The target was a bacterial YafQ family toxin of a type II toxin-antitoxin system.

Target sequence: MLNLNWSSKYKKDFKNCIKRNYDLSLIETVINTLRIPEPLPAKYYNHLLQGDYKGCQECHIAPDWLLIYQVFDNELYLIRTGTHSDLFE

Starting nanobody (VHH), numbered sequentially along the chain: QWQLVESGGGLVQAGGSLRLSCTASGFTVSSFIMGWYRQTAGNEREWVALITRSGLPAYADSVKGRFTISRDNAKNTVYLQMNSLKPEDTAVYYCTADRRWRLNRPDGYWGQGTPVTVSS

A model of the two together, with the target as the first chain:
């Protein structure tokens, strides 16, 4: 399994998800799936990002709940999570 | 039989520290989102901290920087290290285990609670 890391911005985003009363099991399931170095199921709609998030991927945890992450060197790095508005302002 | 047992509560002076422990039996703490809530008389339970199955901790604003949640999988135990304690931290502290976590609808397993009193 990939080693798991997260940014300070991700920690703030995650707390916001808690405050919004989100079902945290949904993001935990996606993270556990991503830690297995195999292609994501299509239902998560993962794709590469450009611009400010160049080198990162995005996937969908639930409607209007996104995860931005990077995989490199046996690490899964959690960058951001939240709504499209939260992440792209 | 699934059970959570809290310990480590007591009386402490303001500015002091306590370490709460929560030991699970009948299930593995790493399979659950583990957390702490607290309750003062006449009030609803207030979320304090959680640690995800992946090991990510999160804290309520009122305790951030003073409290630390941690997990010891070998001992099947979750800890809450409480530093720089204030009188407003006085409460009964409850350990929780939940496969699905929602702040406003905590269901799952709850301990019996451990009282903490912080005196001036």
């Amino acid at each position: 399994m990939l080693n798991l890391n997260w940014s300070s911005k991700y920690k703030k985003d995650f707390k916001n998800c808690i405050k919004r009363n989100y079902d945290l099991s949904l993001i935990e399931t996606v993270i556990n799936t991503l830690r297995i170095p195999e292609p994501l199921p299509a239902k998560y709609y993962n794709h590469l990002l450009q611009g400010d998030y160049k080198g990162c991927q995005e996937c969908h945890i639930a409607p209007d709940w996104l995860l931005i992450y990077q995989v490199f060197d046996n690490e899964l790095y959690l960058i951001r999570t939240g709504t499209h508005s939260d992440l792209f302002e | 039989q699934w059970q959570l047992v809290e310990s480590g509560g007591g009386l402490v002076q303001a500015g002091g520290s306590l370490r709460l422990s929560c030991t699970a039996s009948g299930f593995t703490v790493s399979s659950f989102i583990m957390g702490w809530y607290r309750q003062t008389a006449g009030n609803e339970r207030e979320w304090v901290a959680l640690i995800t199955r992946s090991g990510l901790p999160a804290y309520a604003d009122s305790v951030k920087g003073r409290f630390t949640i941690s997990r010891d999988n070998a001992k099947n135990t979750v800890y809450l290290q409480m530093n720089s304690l204030k009188p407003e931290d006085t409460a009964v502290y409850y350990c929780t285990a939940d496969r699905r976590w929602r702040l406003n609808r905590p269901d799952g397993y709850w301990g019996q609670g451990t009282p903490v009193t912080v005196s001036s």

All structures and binding effects described here were computed, not measured.

## Trial 1: S54D

S54D left the ranking about the same, and the starting design was kept. In the binder's CDR2, S54 had hydrogen-bonded to target E28 through both backbone and side chain. Aspartate gave up those bonds, touched target L4 and formed a salt bridge with R35, but it also set a negative charge beside E28. Packing against E28 passed from binder T52 to I33. The gains and penalties probably cancelled.

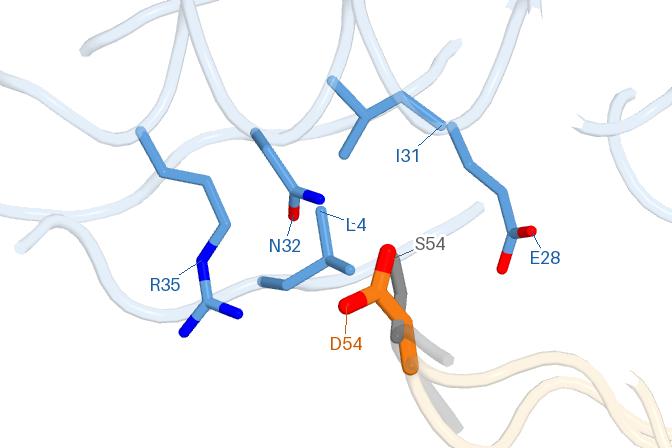
S54D near target L4, E28 and R35, with the old side chain in gray, the new one in orange and target residues in blue. These views use one predicted model apiece and draw its polar contacts as dashes; the text counts only contacts that most of the models share.

## Trial 2: R99E+R102T

R99E+R102T was predicted to bind worse than the starting design. In CDR3, position 99 only grazed target S25, whichever charge it carried. Binder R102 had done more, donating a hydrogen bond to the backbone of target N21 and lying against D23, whereas the short threonine scarcely reached that loop. Lost reach is a plausible cause, although the two mutations were not separated.

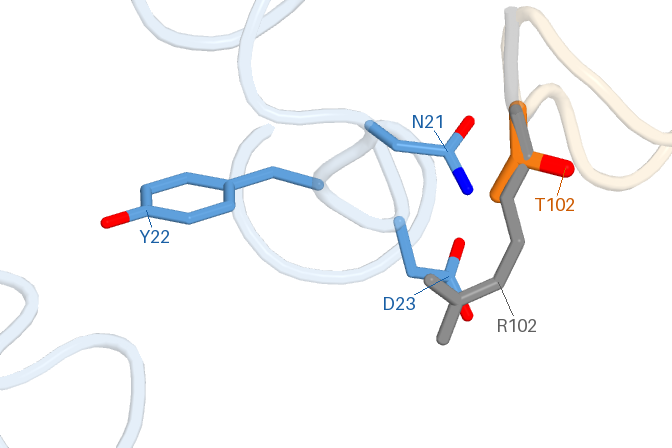
R102T beside target N21, Y22 and D23.

## Trial 3: Y59F+W101F

Y59F+W101F ranked higher and became the best design so far. Binder position 59 held target K15 through its backbone, so removing the tyrosine hydroxyl left that hydrogen bond intact. F101, like the larger tryptophan, packed against target L24 and shared a main-chain hydrogen bond with it. Elsewhere, binder R53 lost its salt bridge to target E28. These contacts do not explain the gain, and neither mutation can be credited alone.

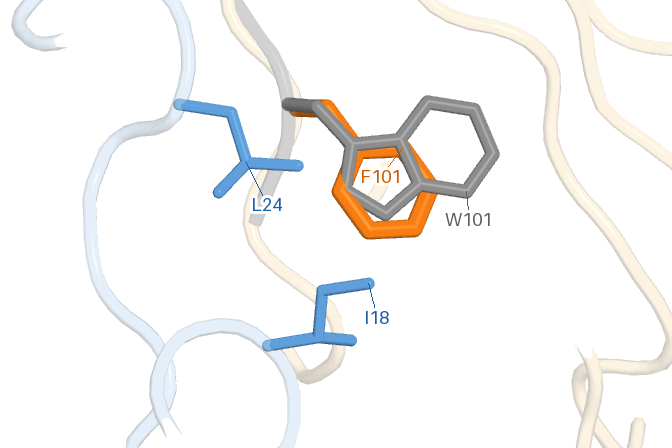
W101F with target I18 and L24.

## Trial 4: A58F

A58F was computed to be highly unfavorable and was dropped. The methyl group of A58, in CDR2, had rested against target F14. With phenylalanine there, the binder could not be placed reliably on the target, so its new contacts are unknown. An aromatic partner might seem to suit F14, but a space that fitted alanine probably had no room for a ring.

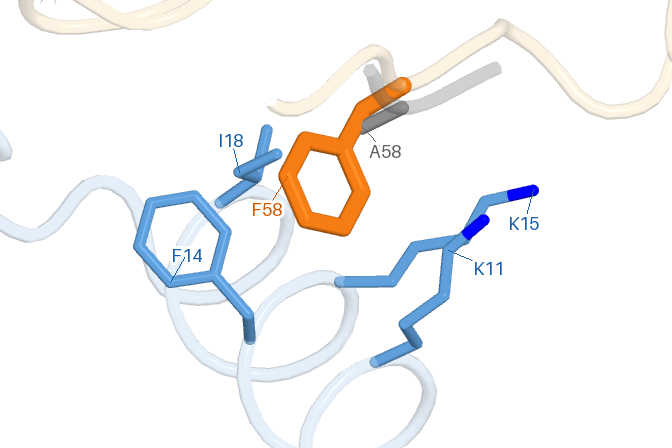
A58F near target K11, F14, K15 and I18.

## Trial 5: F59H+F101V+R105E

With F59H+F101V+R105E, the modelled interaction got much weaker. H59 retained the backbone hydrogen bond to target K15. V101 still touched target L24 but lost the main-chain bond to it, and E105 made no lasting contact where arginine had brushed target N21. A restored salt bridge from binder R53 to target E28 and new packing of binder R102 against N21 did not compensate. Valine may have seated CDR3 less well than phenylalanine, though any of the mutations could have contributed.

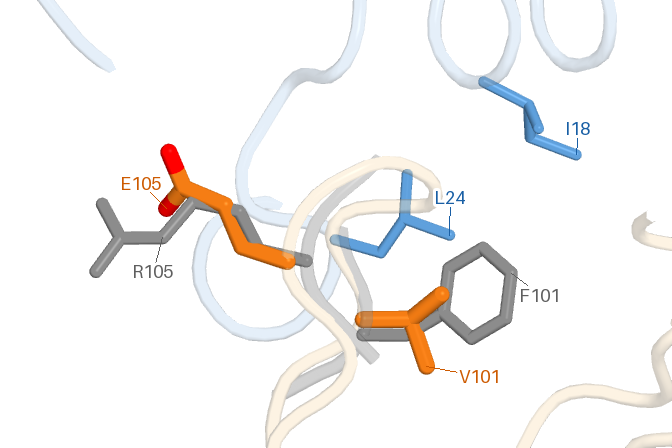
F101V and R105E, shown with target I18 and L24.

## Trial 6: S54Y

S54Y was predicted to bind better and was carried forward along with Y59F+W101F. Serine's hydrogen bonds to target E28 gave way to a ring that lay against target L4, W6, E28 and I31, with a hydrogen bond to Y10. Nearby, binder R53 regained its salt bridge to E28, and I33 replaced T52 in packing against that residue.

The likely lesson is that serine had left a largely hydrophobic patch uncovered. Aspartate had reached its edge at the price of a like charge near E28. Tyrosine could span it without adding a charge and still find a partner for its hydroxyl.

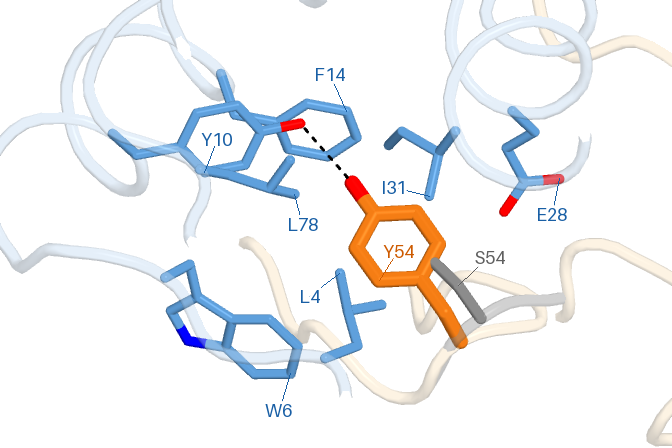
S54Y among target L4, W6, Y10, E28 and I31.

## Trial 7: G108Q

G108Q ranked far lower than the best design so far. Neither residue at this CDR3 position made a persistent contact with the target, so the interface offers no direct explanation. Glycine can adopt backbone angles that other residues resist, and the loop may have needed that freedom to present its binding residues.

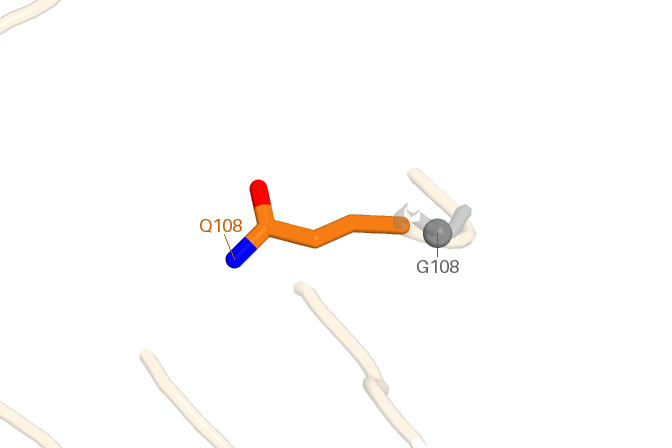
G108Q, with no target residue near enough to be drawn.

## Trial 8: R99N

R99N made no appreciable difference to predicted binding and was not adopted. Asparagine, like arginine before it, only skimmed target S25. Shortening the side chain and removing its charge had little effect, which suggests that this CDR3 position contributed little to recognition.

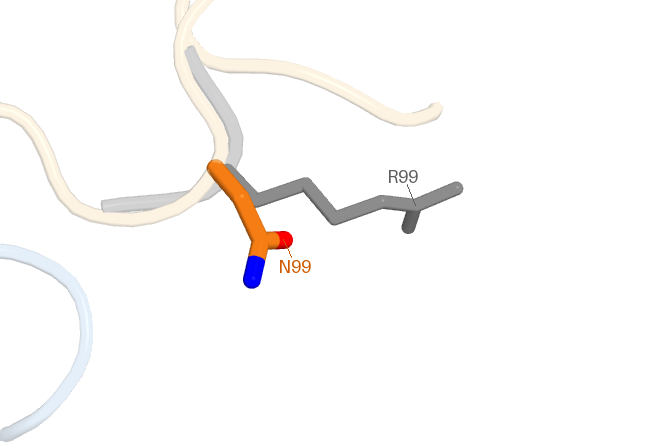
R99N, with no target residue within drawing distance.

## Trial 9: T52V

T52V was computed to be roughly neutral, so threonine stayed in the best design so far. T52, in CDR2, had packed against target F14, and valine kept that contact while also touching E28. The two side chains have nearly the same branched shape, so shape appears to have mattered more here than the hydroxyl.

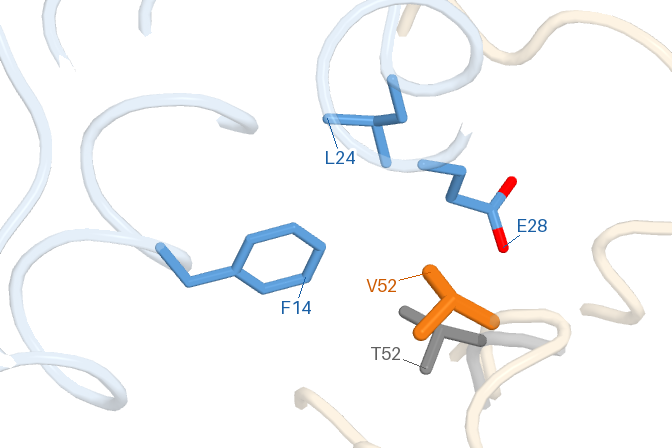
T52V with target F14, L24 and E28.

## Trial 10: R100I

The modelled interaction got weaker with R100I. In CDR3, R100 had lain along target D23 and S25 and formed a salt bridge with D23. Isoleucine made only marginal contact with either. A hydrocarbon side chain can pair with neither a carboxylate nor a hydroxyl, which probably made it a poor match for this polar part of the target.

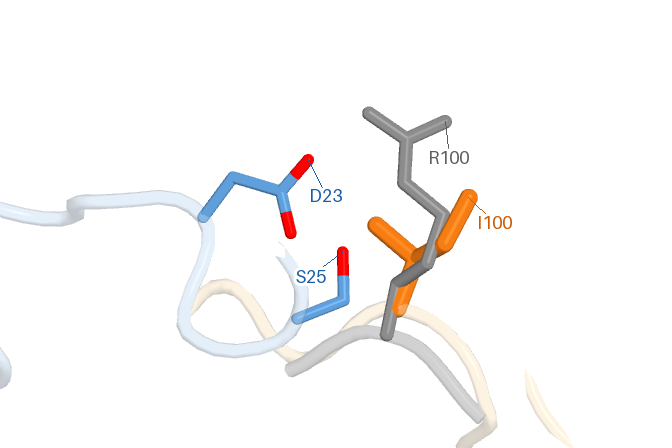
R100I beside target D23 and S25.

## Trial 11: L103I

L103I ranked lower than the best design so far. L103, in CDR3, had packed against target I18 while its backbone hydrogen-bonded to N21. Isoleucine preserved both interactions and added packing against N21, so the contacts alone do not account for the decline. Branching closer to the backbone may have made the fit less comfortable.

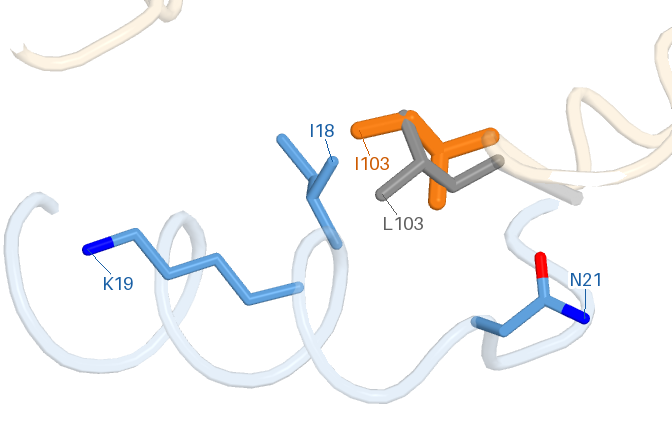
L103I near target I18, K19 and N21.

## Trial 12: L50S+R53K+F59Y

L50S+R53K+F59Y was predicted to bind much worse. Among these CDR2 residues, L50 had covered target I18, R53 had held E28 by packing, a salt bridge and a backbone hydrogen bond, and the backbone of F59 had bonded to K15. The variant gave no dependable binding geometry. Serine would offer I18 little hydrophobic surface, and lysine would keep arginine's charge without its flat, forked tip, but the loss cannot be assigned to any one mutation.

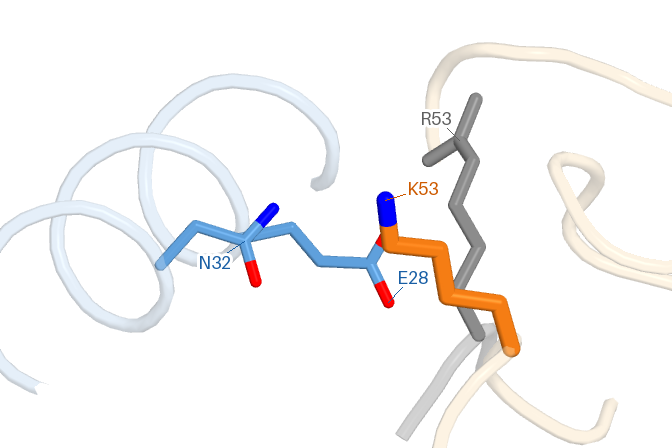
R53K near target E28 and N32, with the variant superimposed on the earlier design's pose.

## Trial 13: L103P

L103P was computed to be strongly unfavorable. Proline packed against target I18 and N21, but the backbone hydrogen bond that leucine had made to N21 disappeared. A new salt bridge between binder R102 and target D23 did not offset the change. Proline lacks an amide hydrogen and restricts the main chain, so it probably disturbed both the bonding and the shape of this part of CDR3.

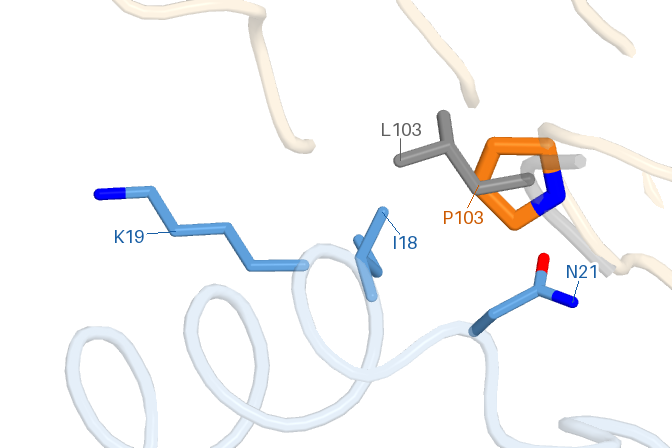
L103P near target I18, K19 and N21.

## Trial 14: T52V+P57T+R100S

With T52V+P57T+R100S, the modelled interaction got stronger, and all three mutations entered the best design so far. V52 packed against target F14 as threonine had. T57 made a hydrogen bond to target K11, where proline had made no stable contact. S100 exchanged arginine's salt bridge and packing for hydrogen bonds to target D23 and S25. Binder A58 lost its contact with F14.

Since T52V alone had been neutral, the new hydrogen bonds are the likelier source of the gain, although neither P57T nor R100S was tested alone. Set beside R100I, the result suggests that position 100 needed polarity more than a positive charge.

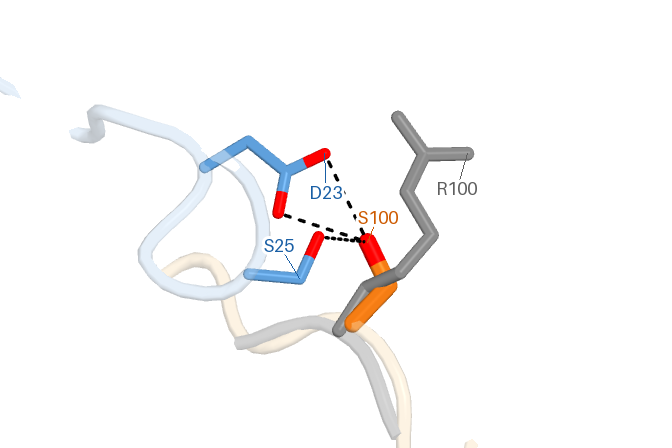
R100S beside target D23 and S25.

## Trial 15: L56W+F59T+L103Q

L56W+F59T+L103Q ranked far lower. Binder L56 had nestled against the aromatic target residues W6, Y10 and F14, F59 had bonded through its backbone to K15, and L103 had engaged I18 and N21. No trustworthy arrangement of the new complex emerged. Tryptophan may have crowded the aromatic cluster, and glutamine would be a poorer partner for I18, but their effects cannot be separated from each other or from F59T.

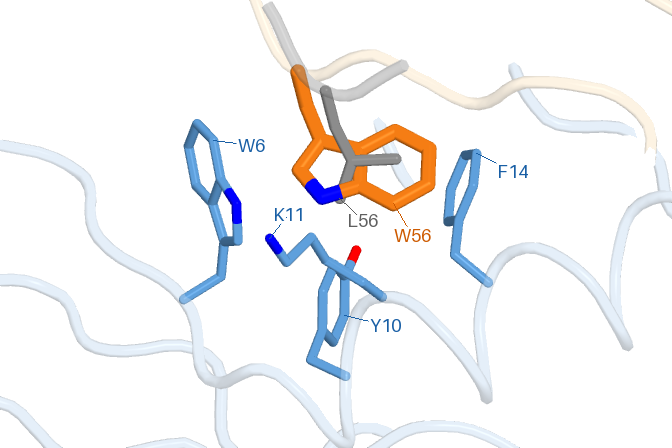
L56W among target W6, Y10, K11 and F14.

## Trial 16: F101Y

F101Y was predicted to bind worse. The ring still rested against target L24, but the main-chain hydrogen bond to that residue was lost. Size alone is an unlikely cause, because the bulkier tryptophan had kept this bond in the starting design. Accommodating a hydroxyl at the ring's tip in hydrophobic surroundings may instead have shifted the binder's backbone.

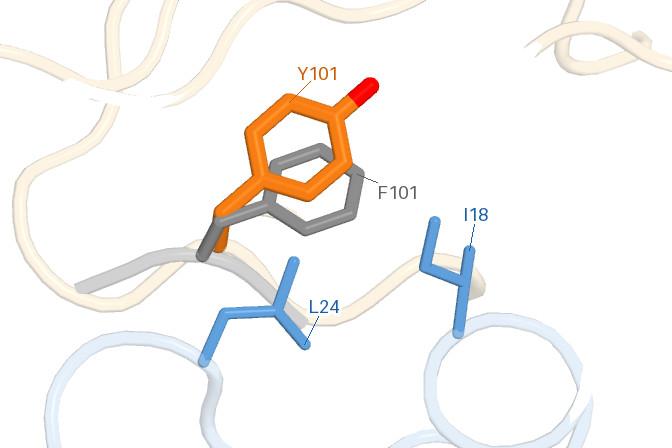
F101Y with target I18 and L24.

## Trial 17: G55P+R102H+L103Y

G55P+R102H+L103Y was computed to be very unfavorable. Binder G55 had lain at the fringe of target W6, R102 had engaged D23 and the backbone of N21, and L103 had contacted I18 and N21. The variant's placement was too uncertain to read new contacts. Proline could have strained CDR2, histidine could have fallen short of arginine's reach, and tyrosine could have crowded I18; the trial did not distinguish among these.

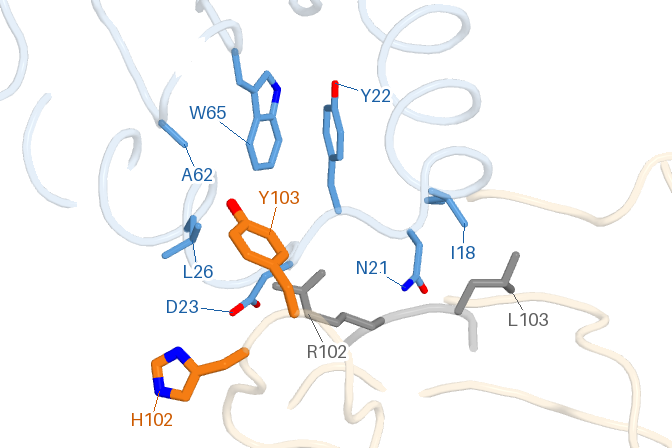
L103Y and R102H near target I18, N21, Y22 and D23, with the variant superimposed on the earlier design's pose.

## Trial 18: L103D

L103D made the modelled interaction much weaker. Aspartate kept the backbone hydrogen bond to target N21 but no longer packed against I18. The disturbance spread along CDR3: F101 lost its main-chain bond to target L24, and N104 lost both its backbone bond and its packing with N21. Together with the isoleucine and proline results, this suggests that leucine anchored the loop through its hydrophobicity, its particular shape and an unhindered backbone.

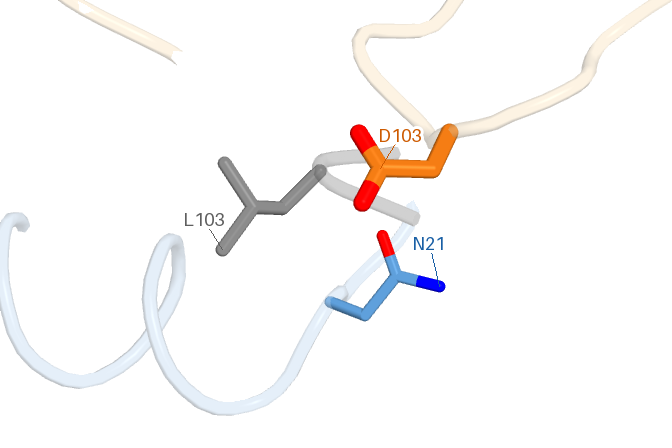
L103D beside target N21, with the old binder superimposed on the new pose.

## Trial 19: S100H+F101Y+R102M

S100H+F101Y+R102M ranked lower and was not kept. H100 maintained hydrogen bonds to target D23 and S25, packed against D23 and gained a main-chain bond to L24. Y101 lost its own main-chain bond to L24, as it had when introduced alone. M102 touched target N21 but gave up arginine's hydrogen bond there and its contact with D23. The losses at 101 and 102 plausibly outweighed any benefit from histidine.

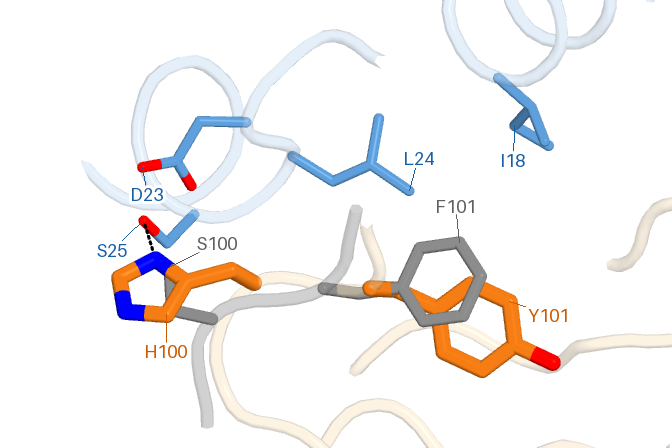
S100H and F101Y with target I18, D23, L24 and S25.

## The final design and the target's preferences

The best design overall came from trial 14. It carried T52V+S54Y+P57T+Y59F+R100S+W101F, ranked far higher than the starting design and had a confidently predicted interface.

Final sequence: QWQLVESGGGLVQAGGSLRLSCTASGFTVSSFIMGWYRQTAGNEREWVALIVRYGLTAFADSVKGRFTISRDNAKNTVYLQMNSLKPEDTAVYYCTADRSFRLNRPDGYWGQGTPVTVSS

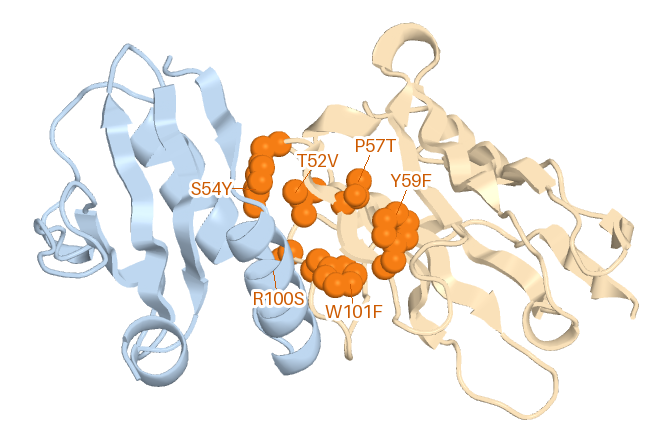
The final complex, with the target in pale blue, the binder in pale orange and side chains that differ from the start as orange spheres.

In CDR2, the predictions favored close-fitting cover for the target's hydrophobic surface. Tyrosine at binder position 54, the only mutation to bring a gain on its own, spanned target L4, W6 and I31 and bonded to Y10. Leucine at 56 and a small branched residue at 52 met target F14, while binder L50 and framework W47 covered I18. Polar partners surrounded this core: binder R53 for target E28, T57 for K11, the backbone of F59 for K15, and framework D61 for K15 and K19.

In CDR3, they favored residues that preserved hydrogen bonding along target N21 to S25. That meant a polar side chain such as serine at 100, phenylalanine at 101 against L24, the long arginine at 102, and leucine at 103 against I18, with the backbones of 103 and 104 bonded to N21.

The predictions disfavored a bulky ring at binder position 58, isoleucine at 100, tyrosine at 101, glutamine in place of G108 and every tested replacement of L103. Even conservative changes at 101 and 103 reduced predicted binding, so exact shape seemed to matter there as well as hydrophobic character.